Side-chain swaps in a minibinder against a bacterial SH3b domain

The starting design is a 66-residue minibinder, and its target is a bacterial SH3b domain-containing protein. All structures and binding effects here are model predictions, so experiments might show something different.

Target sequence: MKRYLYIPLVFLMFSSAMRAEKIPLPRFVSLRPDEVNARVGPGPNYPVEWVYLKTGLPVEVTAEFDTWRKIRDSENAESWVHQSMICSKRHAIVQGGETILFGEMDINSRPLVRLQQGVVVELLKCRDEWCQIRIYDFKGWIPRKYLWGLYPHENIG

Starting binder sequence: MPDWVIIEFSFRPRISPDGGDPRERAEKWREAALDKLIELAERFDGQLIEIGADQDNFVIVLRDRQ

The predicted pose of the binder on its target:
């Protein structure tokens, strides 16, 4: 007669996997929901200073306190949001006036779209002086200098 | 120059919590901005190809007539 010693291993490993990691600051992130309360301080009892109404808005995290993150927007306003209001998906804002989305990483390549200043784009890939971005049905390349929401020389994707 | 122009009015990235529901105040701003965008589209050869909106903004895709 065979007897299987069957012990369901209960893995409590998420306690170790849930250890806080050291996340470098500053870093760019995006606002996740379509409405974000940004507060004067790191806690739910601090007054709301701003309401952000743009899903995917890129912001720079400059400080942390507990579950709260200090953010800086493209206009240099600083405030505190809960960590659940941000995600690691990367976006950028077109800056420096009107610019061109190109088919290749070359200013002599086919122009696809003109983008106005203030347009929010998804960052797909950034290498050297170029980023590949997506906006609606358009995908192409733009010089990184026309984008707010990434660091000089930062590789993405 | 490209045949297409994407115009996206990002609302102010942030709005004060004072003065009523922020979403409703932002919607009134969007309506006024849309009227201005239609006016701009008429200047592009009088042809408007598409007006679309995402969850947070609207965008006008214009075709520059050649």
């Amino acid at each position: 007669m065979k007897r299987y010693l069957y012990i369901p291993l209960v893995f409590l490993m998420f306690s170790s996997a849930m250890r806080a990691e050291k996340i470098p600051l500053p870093r760019f992130v995006s606002l996740r929901p379509d409405e974000v309360n940004a507060r004067v301080g790191p806690g739910p009892n601090y007054p709301v200073e701003w309401v952000y109404l743009k899903t995917g808005l890129p912001v720079e995290v400059t400080a942390e306190f507990d579950t709260w993150r200090k953010i800086r927007d493209s206009e240099n306003a600083e405030s505190w949001v809960h960590q659940s209001m941000i995600c690691s998906k990367r976006h950028a804002i077109v800056q420096g006036g009107e610019t061109i989305l190109f088919g290749e990483m070359d200013i002599n390549s086919r122009p696809l779209v003109r983008l106005q200043q203030g347009v929010v784009v998804e960052l797909l890939k950034c290498r050297d002086e170029w980023c590949q971005i997506r906006i609606y049905d358009f995908k192409g390349w733009i010089p990184r200098k026309y984008l707010w929401g990434l660091y000089p020389h930062e590789n993405i994707g | 120059m490209p045949d297409w122009v994407i115009i996206e009015f990002s609302f102010r990235p942030r709005i004060s919590p004072d003065g009523g529901d922020p979403r409703e105040r932002a919607e009134k701003w969007r309506e006024a901005a849309l009227d201005k965008l239609i006016e701009l589209a008429e200047r592009f050869d009088g042809q408007l190809i598409e007006i679309g909106a995402d969850q947070d903004n609207f965008v006008i895709v214009l075709r520059d007539r050649q």

The binder's first strand pairs with the target's backbone at Arg114, and binder Ile6 rests against target Val113, Leu115, Ile135 and Phe138. The following loop runs along the target strand around Trp50 and Val51, the helix reaches target Asp34 and Glu35, and the turn between the second and third strands lies by target Lys54. Each candidate carries swaps on the binder and is compared with the baseline, the best design up to that point.

1. The swap is aspartate 56 to leucine, in the turn, where the aspartate touches target Lys54 and hydrogen-bonds to target Thr55. The variant shows improved predicted binding and becomes the baseline. Leu56 lies against target Leu53. Binder Phe11, Ser16 and Gln55 also gain contacts, while binder Ile15 loses its contact with that leucine. A nonpolar contact may be worth more here than hydrogen bonds that compete with water.

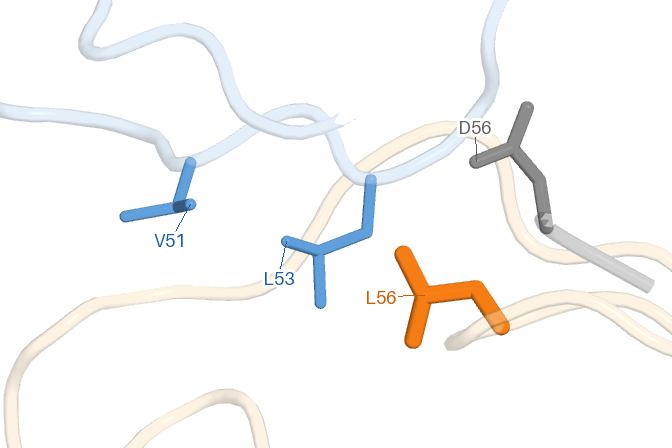
Aspartate 56 to leucine near target Val51 and Leu53, with the old binder laid onto the new pose; the old side chain is gray, the new one orange and target residues blue. These views use one predicted model apiece and draw its polar contacts as dashes; a bond that most other predictions lack is treated as absent in the text.

2. Next is arginine 14 to glutamine. This loop arginine lies against target Trp50, Tyr52 and Ala77 and forms salt bridges with target Asp73 and Glu75. Taken alone, the variant may well bind less tightly than the baseline, by prediction. The model cannot place it reliably. Glutamine is shorter and neutral, so the loss of the salt bridges is a likely cause.

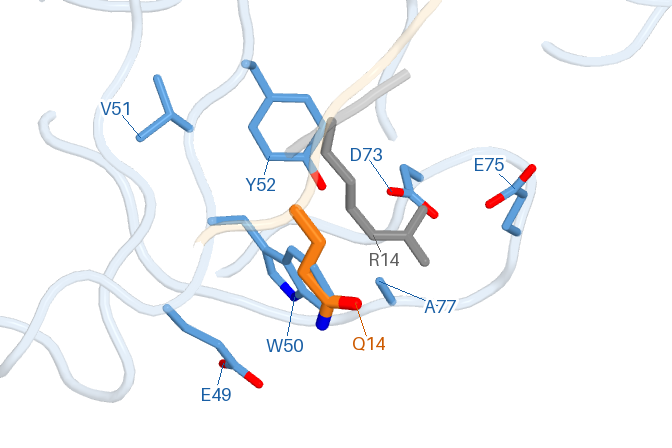
Arginine 14 to glutamine, laid onto the earlier pose, with target Trp50, Tyr52, Asp73 and Glu75.

3. Arginine 23 to glutamate changes a helix residue that forms salt bridges with target Asp34 and Glu35. The variant is expected to bind far more weakly than the baseline. No dependable binding mode emerges. The swap removes the positive partner of two acids, and the added negative charge probably repels them.

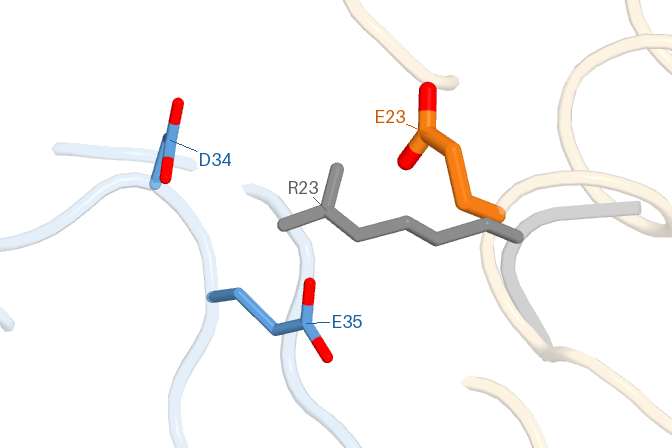
Arginine 23 to glutamate beside target Asp34 and Glu35.

4. This candidate takes proline 22 to alanine, in the helix, where the ring touches target Val51. Predicted affinity decreases relative to the baseline. The complex is too uncertain to read. Alanine offers less nonpolar surface and less backbone restraint, and either could matter.

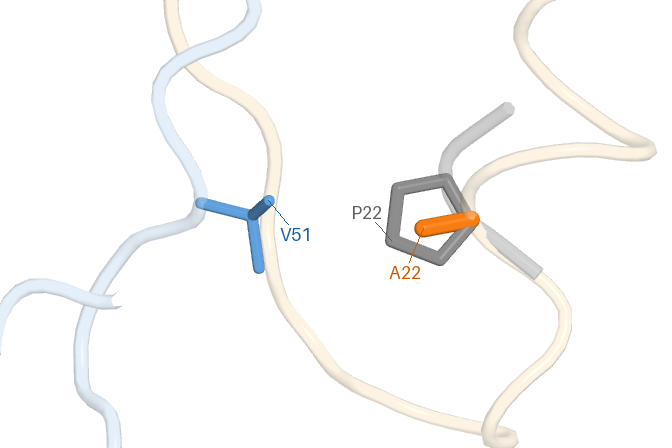
Proline 22 to alanine next to target Val51.

5. Two swaps come together, phenylalanine 9 to glutamine and arginine 14 to leucine. Binder Phe9, in the first strand, has no consistent target contact, while Arg14 spans the target's aromatic and acidic patch. In the model, the binder underperforms the baseline by a wide margin. Its placement is unresolved. Leucine cannot form the salt bridges, but the effects of the two swaps cannot be separated.

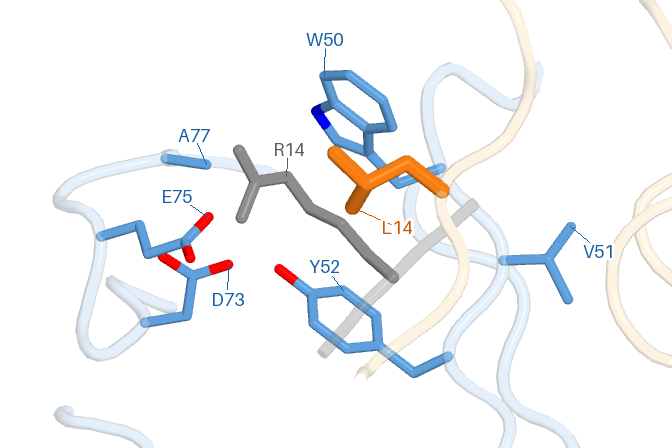
Arginine 14 to leucine, laid onto the earlier pose, with target Trp50, Tyr52, Asp73 and Glu75.

6. Arginine 14 to phenylalanine puts a ring where the arginine meets target Trp50, Tyr52, Asp73 and Glu75. Once it is introduced, the modelled interaction weakens. The binder shifts, and Phe14 only grazes target Glu49 and Trp50. Binder Arg12 now pairs with target Glu75, but binder Ile15 loses its backbone hydrogen bond to target Val51. Aromatic neighbours alone seem insufficient to hold an uncharged ring here.

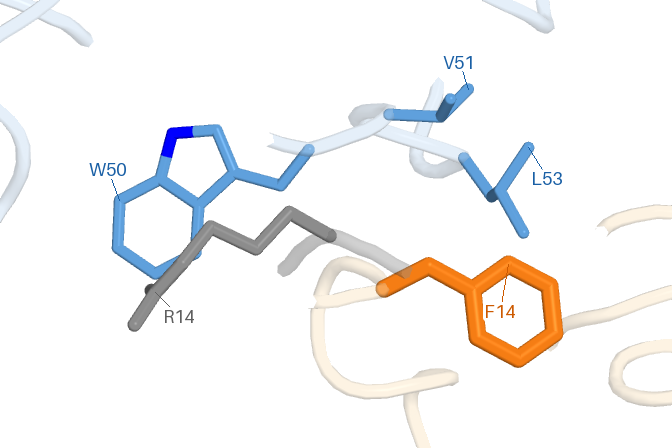
Arginine 14 to phenylalanine near target Trp50, Val51 and Leu53, with the old binder laid onto the new pose.

7. Aspartate 54 to valine alters a second-strand residue that forms a salt bridge with target Lys54. The variant shows sharply reduced predicted binding. The model settles on no clear arrangement. Valine can neither pair with a charge nor hydrogen-bond through its side chain, which suggests this spot needs a polar group.

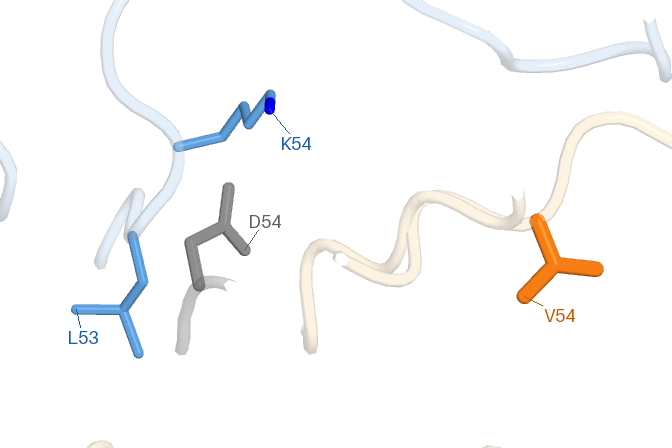
Aspartate 54 to valine, laid onto the earlier pose, with target Leu53 and Lys54.

8. The swap is serine 16 to alanine, at a loop position touching target Trp50. On its own, this variant is predicted to bind less tightly than the baseline. Ala16 keeps the tryptophan contact, though binder Phe11 leaves target Gly118. The contacts do little to explain the drop.

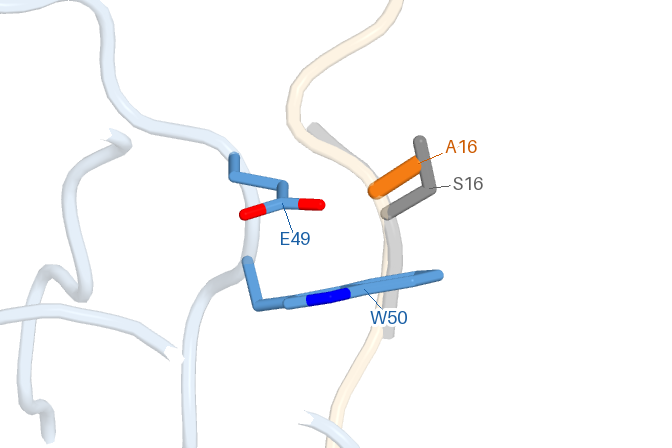
Serine 16 to alanine beside target Glu49 and Trp50.

9. Arginine 14 to methionine replaces the partner of target Asp73 and Glu75 with a long, flexible, neutral chain. The variant will presumably bind more weakly than the baseline, as computed. It has no trustworthy placement. Length without the charged tip appears not to be enough.

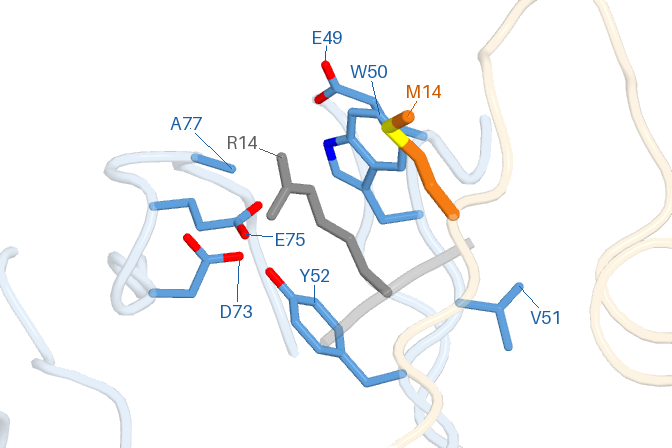
Arginine 14 to methionine, laid onto the earlier pose, with target Trp50, Tyr52, Asp73 and Glu75.

10. This candidate pairs glutamate 8 to phenylalanine with phenylalanine 9 to proline, both in the first strand. In the baseline, Glu8 only brushes target Gln116 and Phe9 has no lasting contact. Predicted affinity increases greatly, and both swaps enter the baseline. The binder repositions, with Phe8 against target Gln116 and Pro9 against target Gly118. Binder Ile7 gains a backbone hydrogen bond to target Gln116 and a contact with target Val119, while binder Phe11, Pro13 and Ser16 each give up a contact. Longer strand pairing probably accounts for the gain, though neither swap can be credited alone.

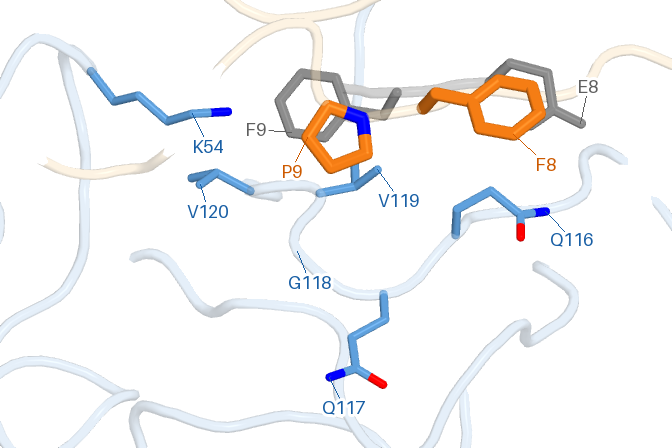
Glutamate 8 to phenylalanine and phenylalanine 9 to proline, with target Gln116, Gln117, Gly118 and Val119.

11. Proline 13 to phenylalanine comes with arginine 23 to alanine. The loop proline touches target Leu57, and the arginine bridges to target Asp34 and Glu35 and hydrogen-bonds to the former's backbone. The binder is computed to underperform the baseline badly. Where it sits is uncertain. Lost salt bridges and a bulkier, less restrained loop are both plausible causes.

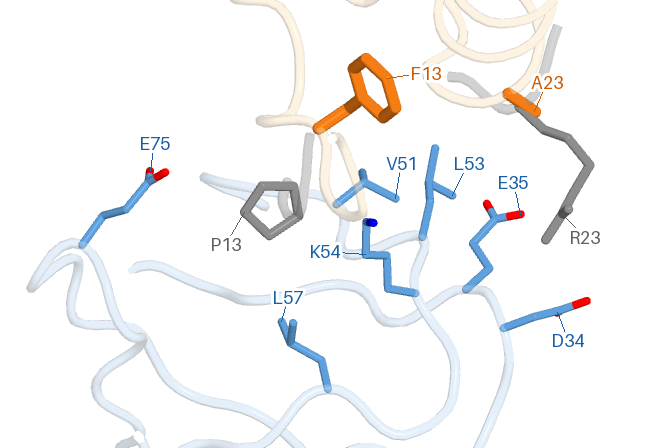
Proline 13 to phenylalanine and arginine 23 to alanine, laid onto the earlier pose, with target Asp34, Glu35 and Leu57.

12. Glutamine 55 to asparagine shortens a turn residue that hydrogen-bonds to the backbone of target Leu53. With this swap, the predicted interaction strengthens, and the candidate becomes the baseline. Asn55 makes no persistent target contact, but binder Pro9 gains one with target Gln117 and binder Arg23 settles against target Glu35. The benefit may be indirect, since asparagine often suits tight turns.

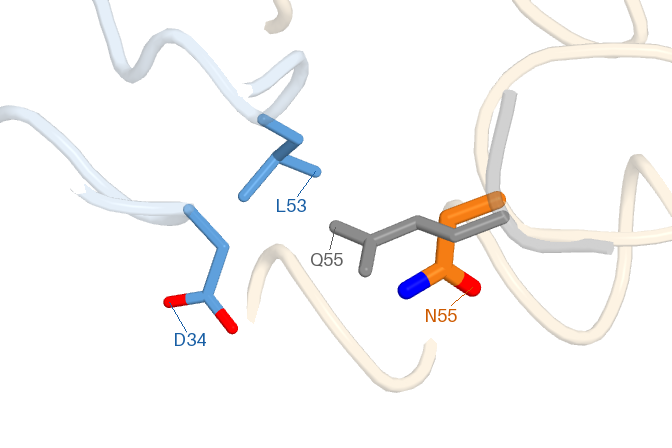
Glutamine 55 to asparagine, with target Asp34 and Leu53.

13. Proline 13 to phenylalanine now accompanies asparagine 57 to glutamine. Binder Pro13 touches target Leu57 and Glu75, and Asn57, in the third strand, contacts and hydrogen-bonds to target Tyr136. The variant shows much reduced predicted binding. No reliable complex is found. Both candidates with Phe13 fare poorly, which casts suspicion on it, but each carries a second swap.

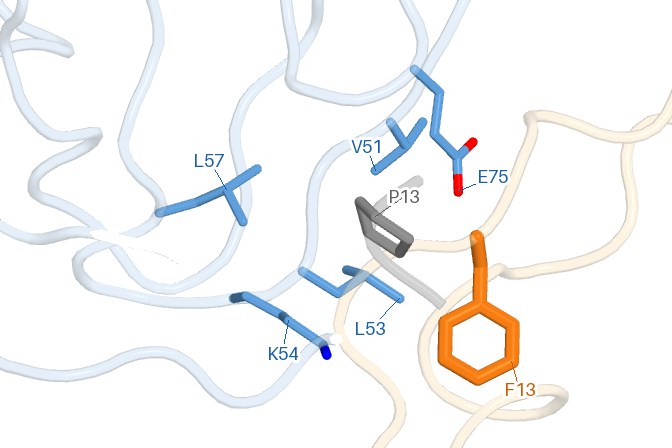
Proline 13 to phenylalanine, laid onto the earlier pose, with target Leu53, Lys54, Leu57 and Glu75.

14. Arginine 14 to aspartate reverses the charge facing target Asp73 and Glu75. Taken alone, the variant may well bind far less tightly than the baseline, according to the model. Asp14 finds no stable partner, the binder moves, and binder Pro13 leaves target Leu57. A new salt bridge from binder Arg25 to target Glu35 does not compensate. Repulsion probably adds to the cost of losing the arginine.

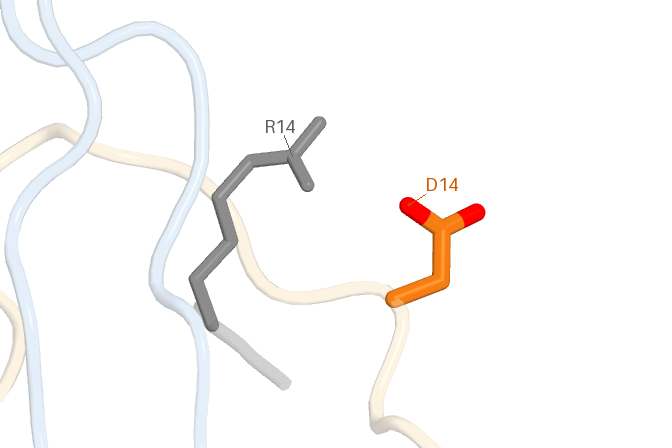
Arginine 14 to aspartate, with the old binder laid onto the new pose and no target residue near enough to draw.

15. Alanine 26 to arginine enlarges a helix residue that just brushes target Leu53. The variant is expected to bind much more weakly than the baseline. Arg26 does form a salt bridge with target Glu35, but binder Pro22 loses target Val51, Arg14 loses target Ala77, and Pro9 loses target Gln117. The long side chain may disturb how the helix and loop are seated.

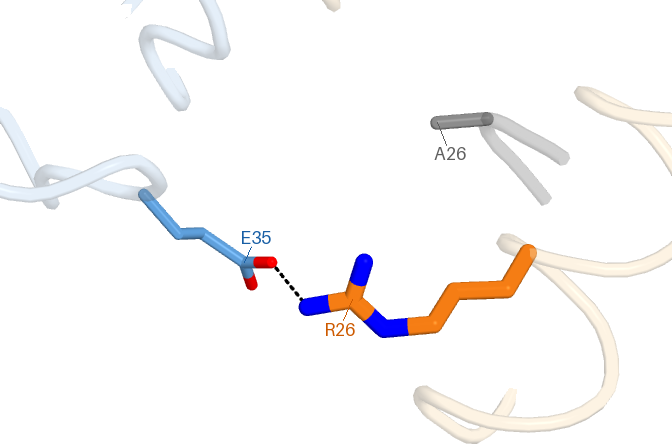
Alanine 26 to arginine near target Glu35, with the old binder laid onto the new pose.

16. The swap is arginine 23 to phenylalanine, at the helix position paired with target Asp34 and Glu35. Computed affinity falls far below the baseline. Phe23 holds no regular target contact, and binder Pro22 leaves target Val51, although binder Arg25 picks up target Glu35. As with glutamate and alanine here, the missing positive charge is the likely problem.

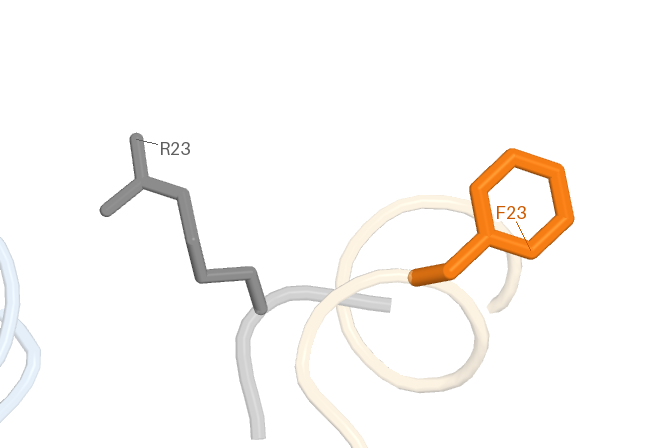
Arginine 23 to phenylalanine, with the old binder laid onto the new pose and no target residue within drawing range.

17. Valine 5 to isoleucine adds one carbon to a first-strand residue that touches target Val113 and Phe138 and shares a backbone hydrogen bond with target Arg114. In the prediction, the binder underperforms the baseline by a large margin. Ile5 keeps all those contacts, while binder Pro9 loses target Gln117 and Arg23 lies less closely against target Glu35. The fit may be tight, but the contacts do not explain so large a drop.

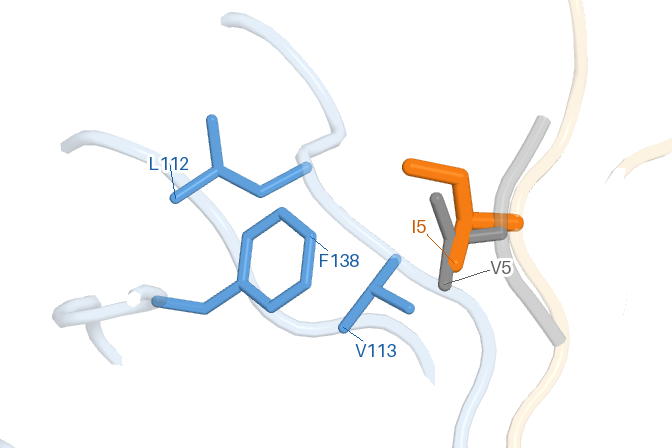
Valine 5 to isoleucine beside target Leu112, Val113 and Phe138.

18. Arginine 14 to threonine puts a short, branched residue where the arginine reaches target Trp50, Tyr52, Asp73 and Glu75. Once it is in place, the modelled interaction weakens greatly. Thr14 instead touches target Leu57 and makes a backbone hydrogen bond with target Leu53, while binder Pro13 and Phe11 lose contacts. Without the arginine's reach and charge, the loop appears to slip.

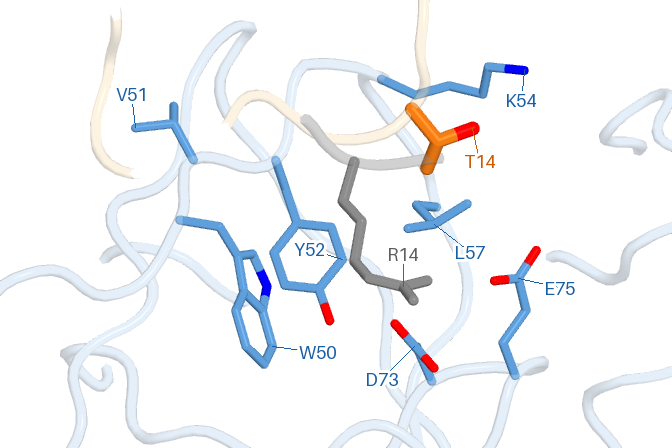
Arginine 14 to threonine, with target Trp50, Tyr52, Leu57, Asp73 and Glu75.

19. Phenylalanine 11 to tyrosine adds a hydroxyl to a loop residue whose backbone hydrogen-bonds to target Lys54. The variant shows reduced predicted binding. Tyr11 rests against that lysine without the hydrogen bond, and binder Pro9 loses target Gln117. The hydroxyl may nudge the loop out of position.

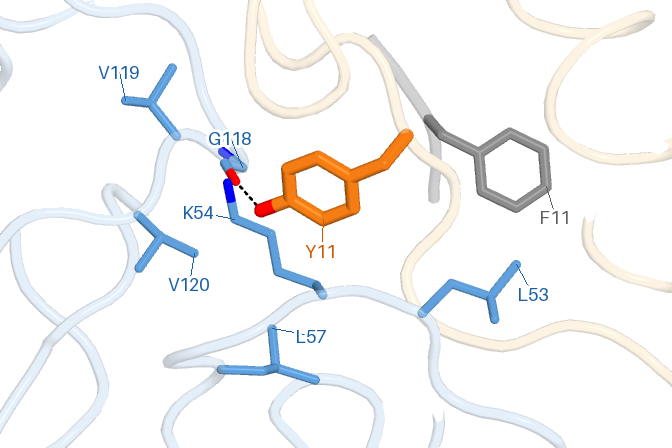
Phenylalanine 11 to tyrosine, with target Lys54, Leu57, Gly118 and Val119.

The best design overall is candidate 12, which carries glutamate 8 to phenylalanine, phenylalanine 9 to proline, glutamine 55 to asparagine and aspartate 56 to leucine. It is predicted to bind far better than the starting design, and its interface is modelled with confidence.

Final binder sequence: MPDWVIIFPSFRPRISPDGGDPRERAEKWREAALDKLIELAERFDGQLIEIGADNLNFVIVLRDRQ

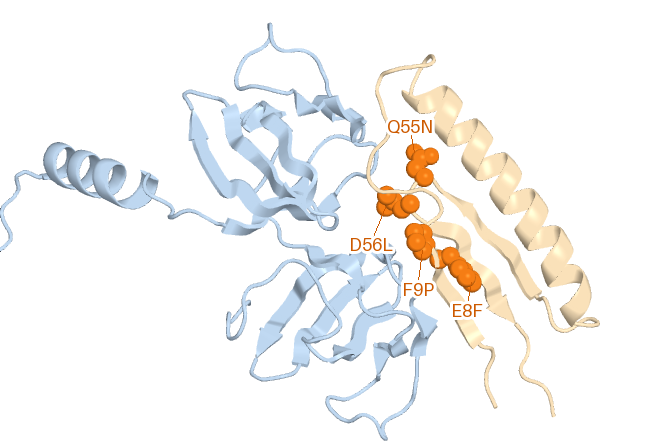
The whole final complex, with the target pale blue, the binder pale orange and the side chains that differ from the start as orange spheres.

The predictions favor a binder whose first strand pairs with the target's backbone at Arg114 and Gln116. Binder Val5 and Ile7 cover the target's nonpolar patch of Val113, Leu115, Val119, Ile135 and Phe138, with valine preferred to isoleucine at position 5. Binder Phe8 and Pro9, favored as a pair, extend the contact along target Gln116 to Gly118.

They also favor two arginines on the binder: Arg14, lying against target Trp50 and Tyr52 while reaching Asp73 and Glu75, and Arg23, facing target Asp34 and Glu35. Around these, the binder does best with Phe11, Ser16, Pro22, a small residue at 26 and, less certainly, Pro13. The turn region suits aspartate at 54, asparagine at 55 and leucine at 56. In the final design, binder Asp54 and Asn57 hydrogen-bond to target Tyr136, and Leu56 rests against target Lys54.

The changes to avoid, by these predictions, are neutral or acidic replacements for either arginine, a nonpolar residue at binder position 54, and added bulk at binder positions 5 and 26, even when it brings a new salt bridge.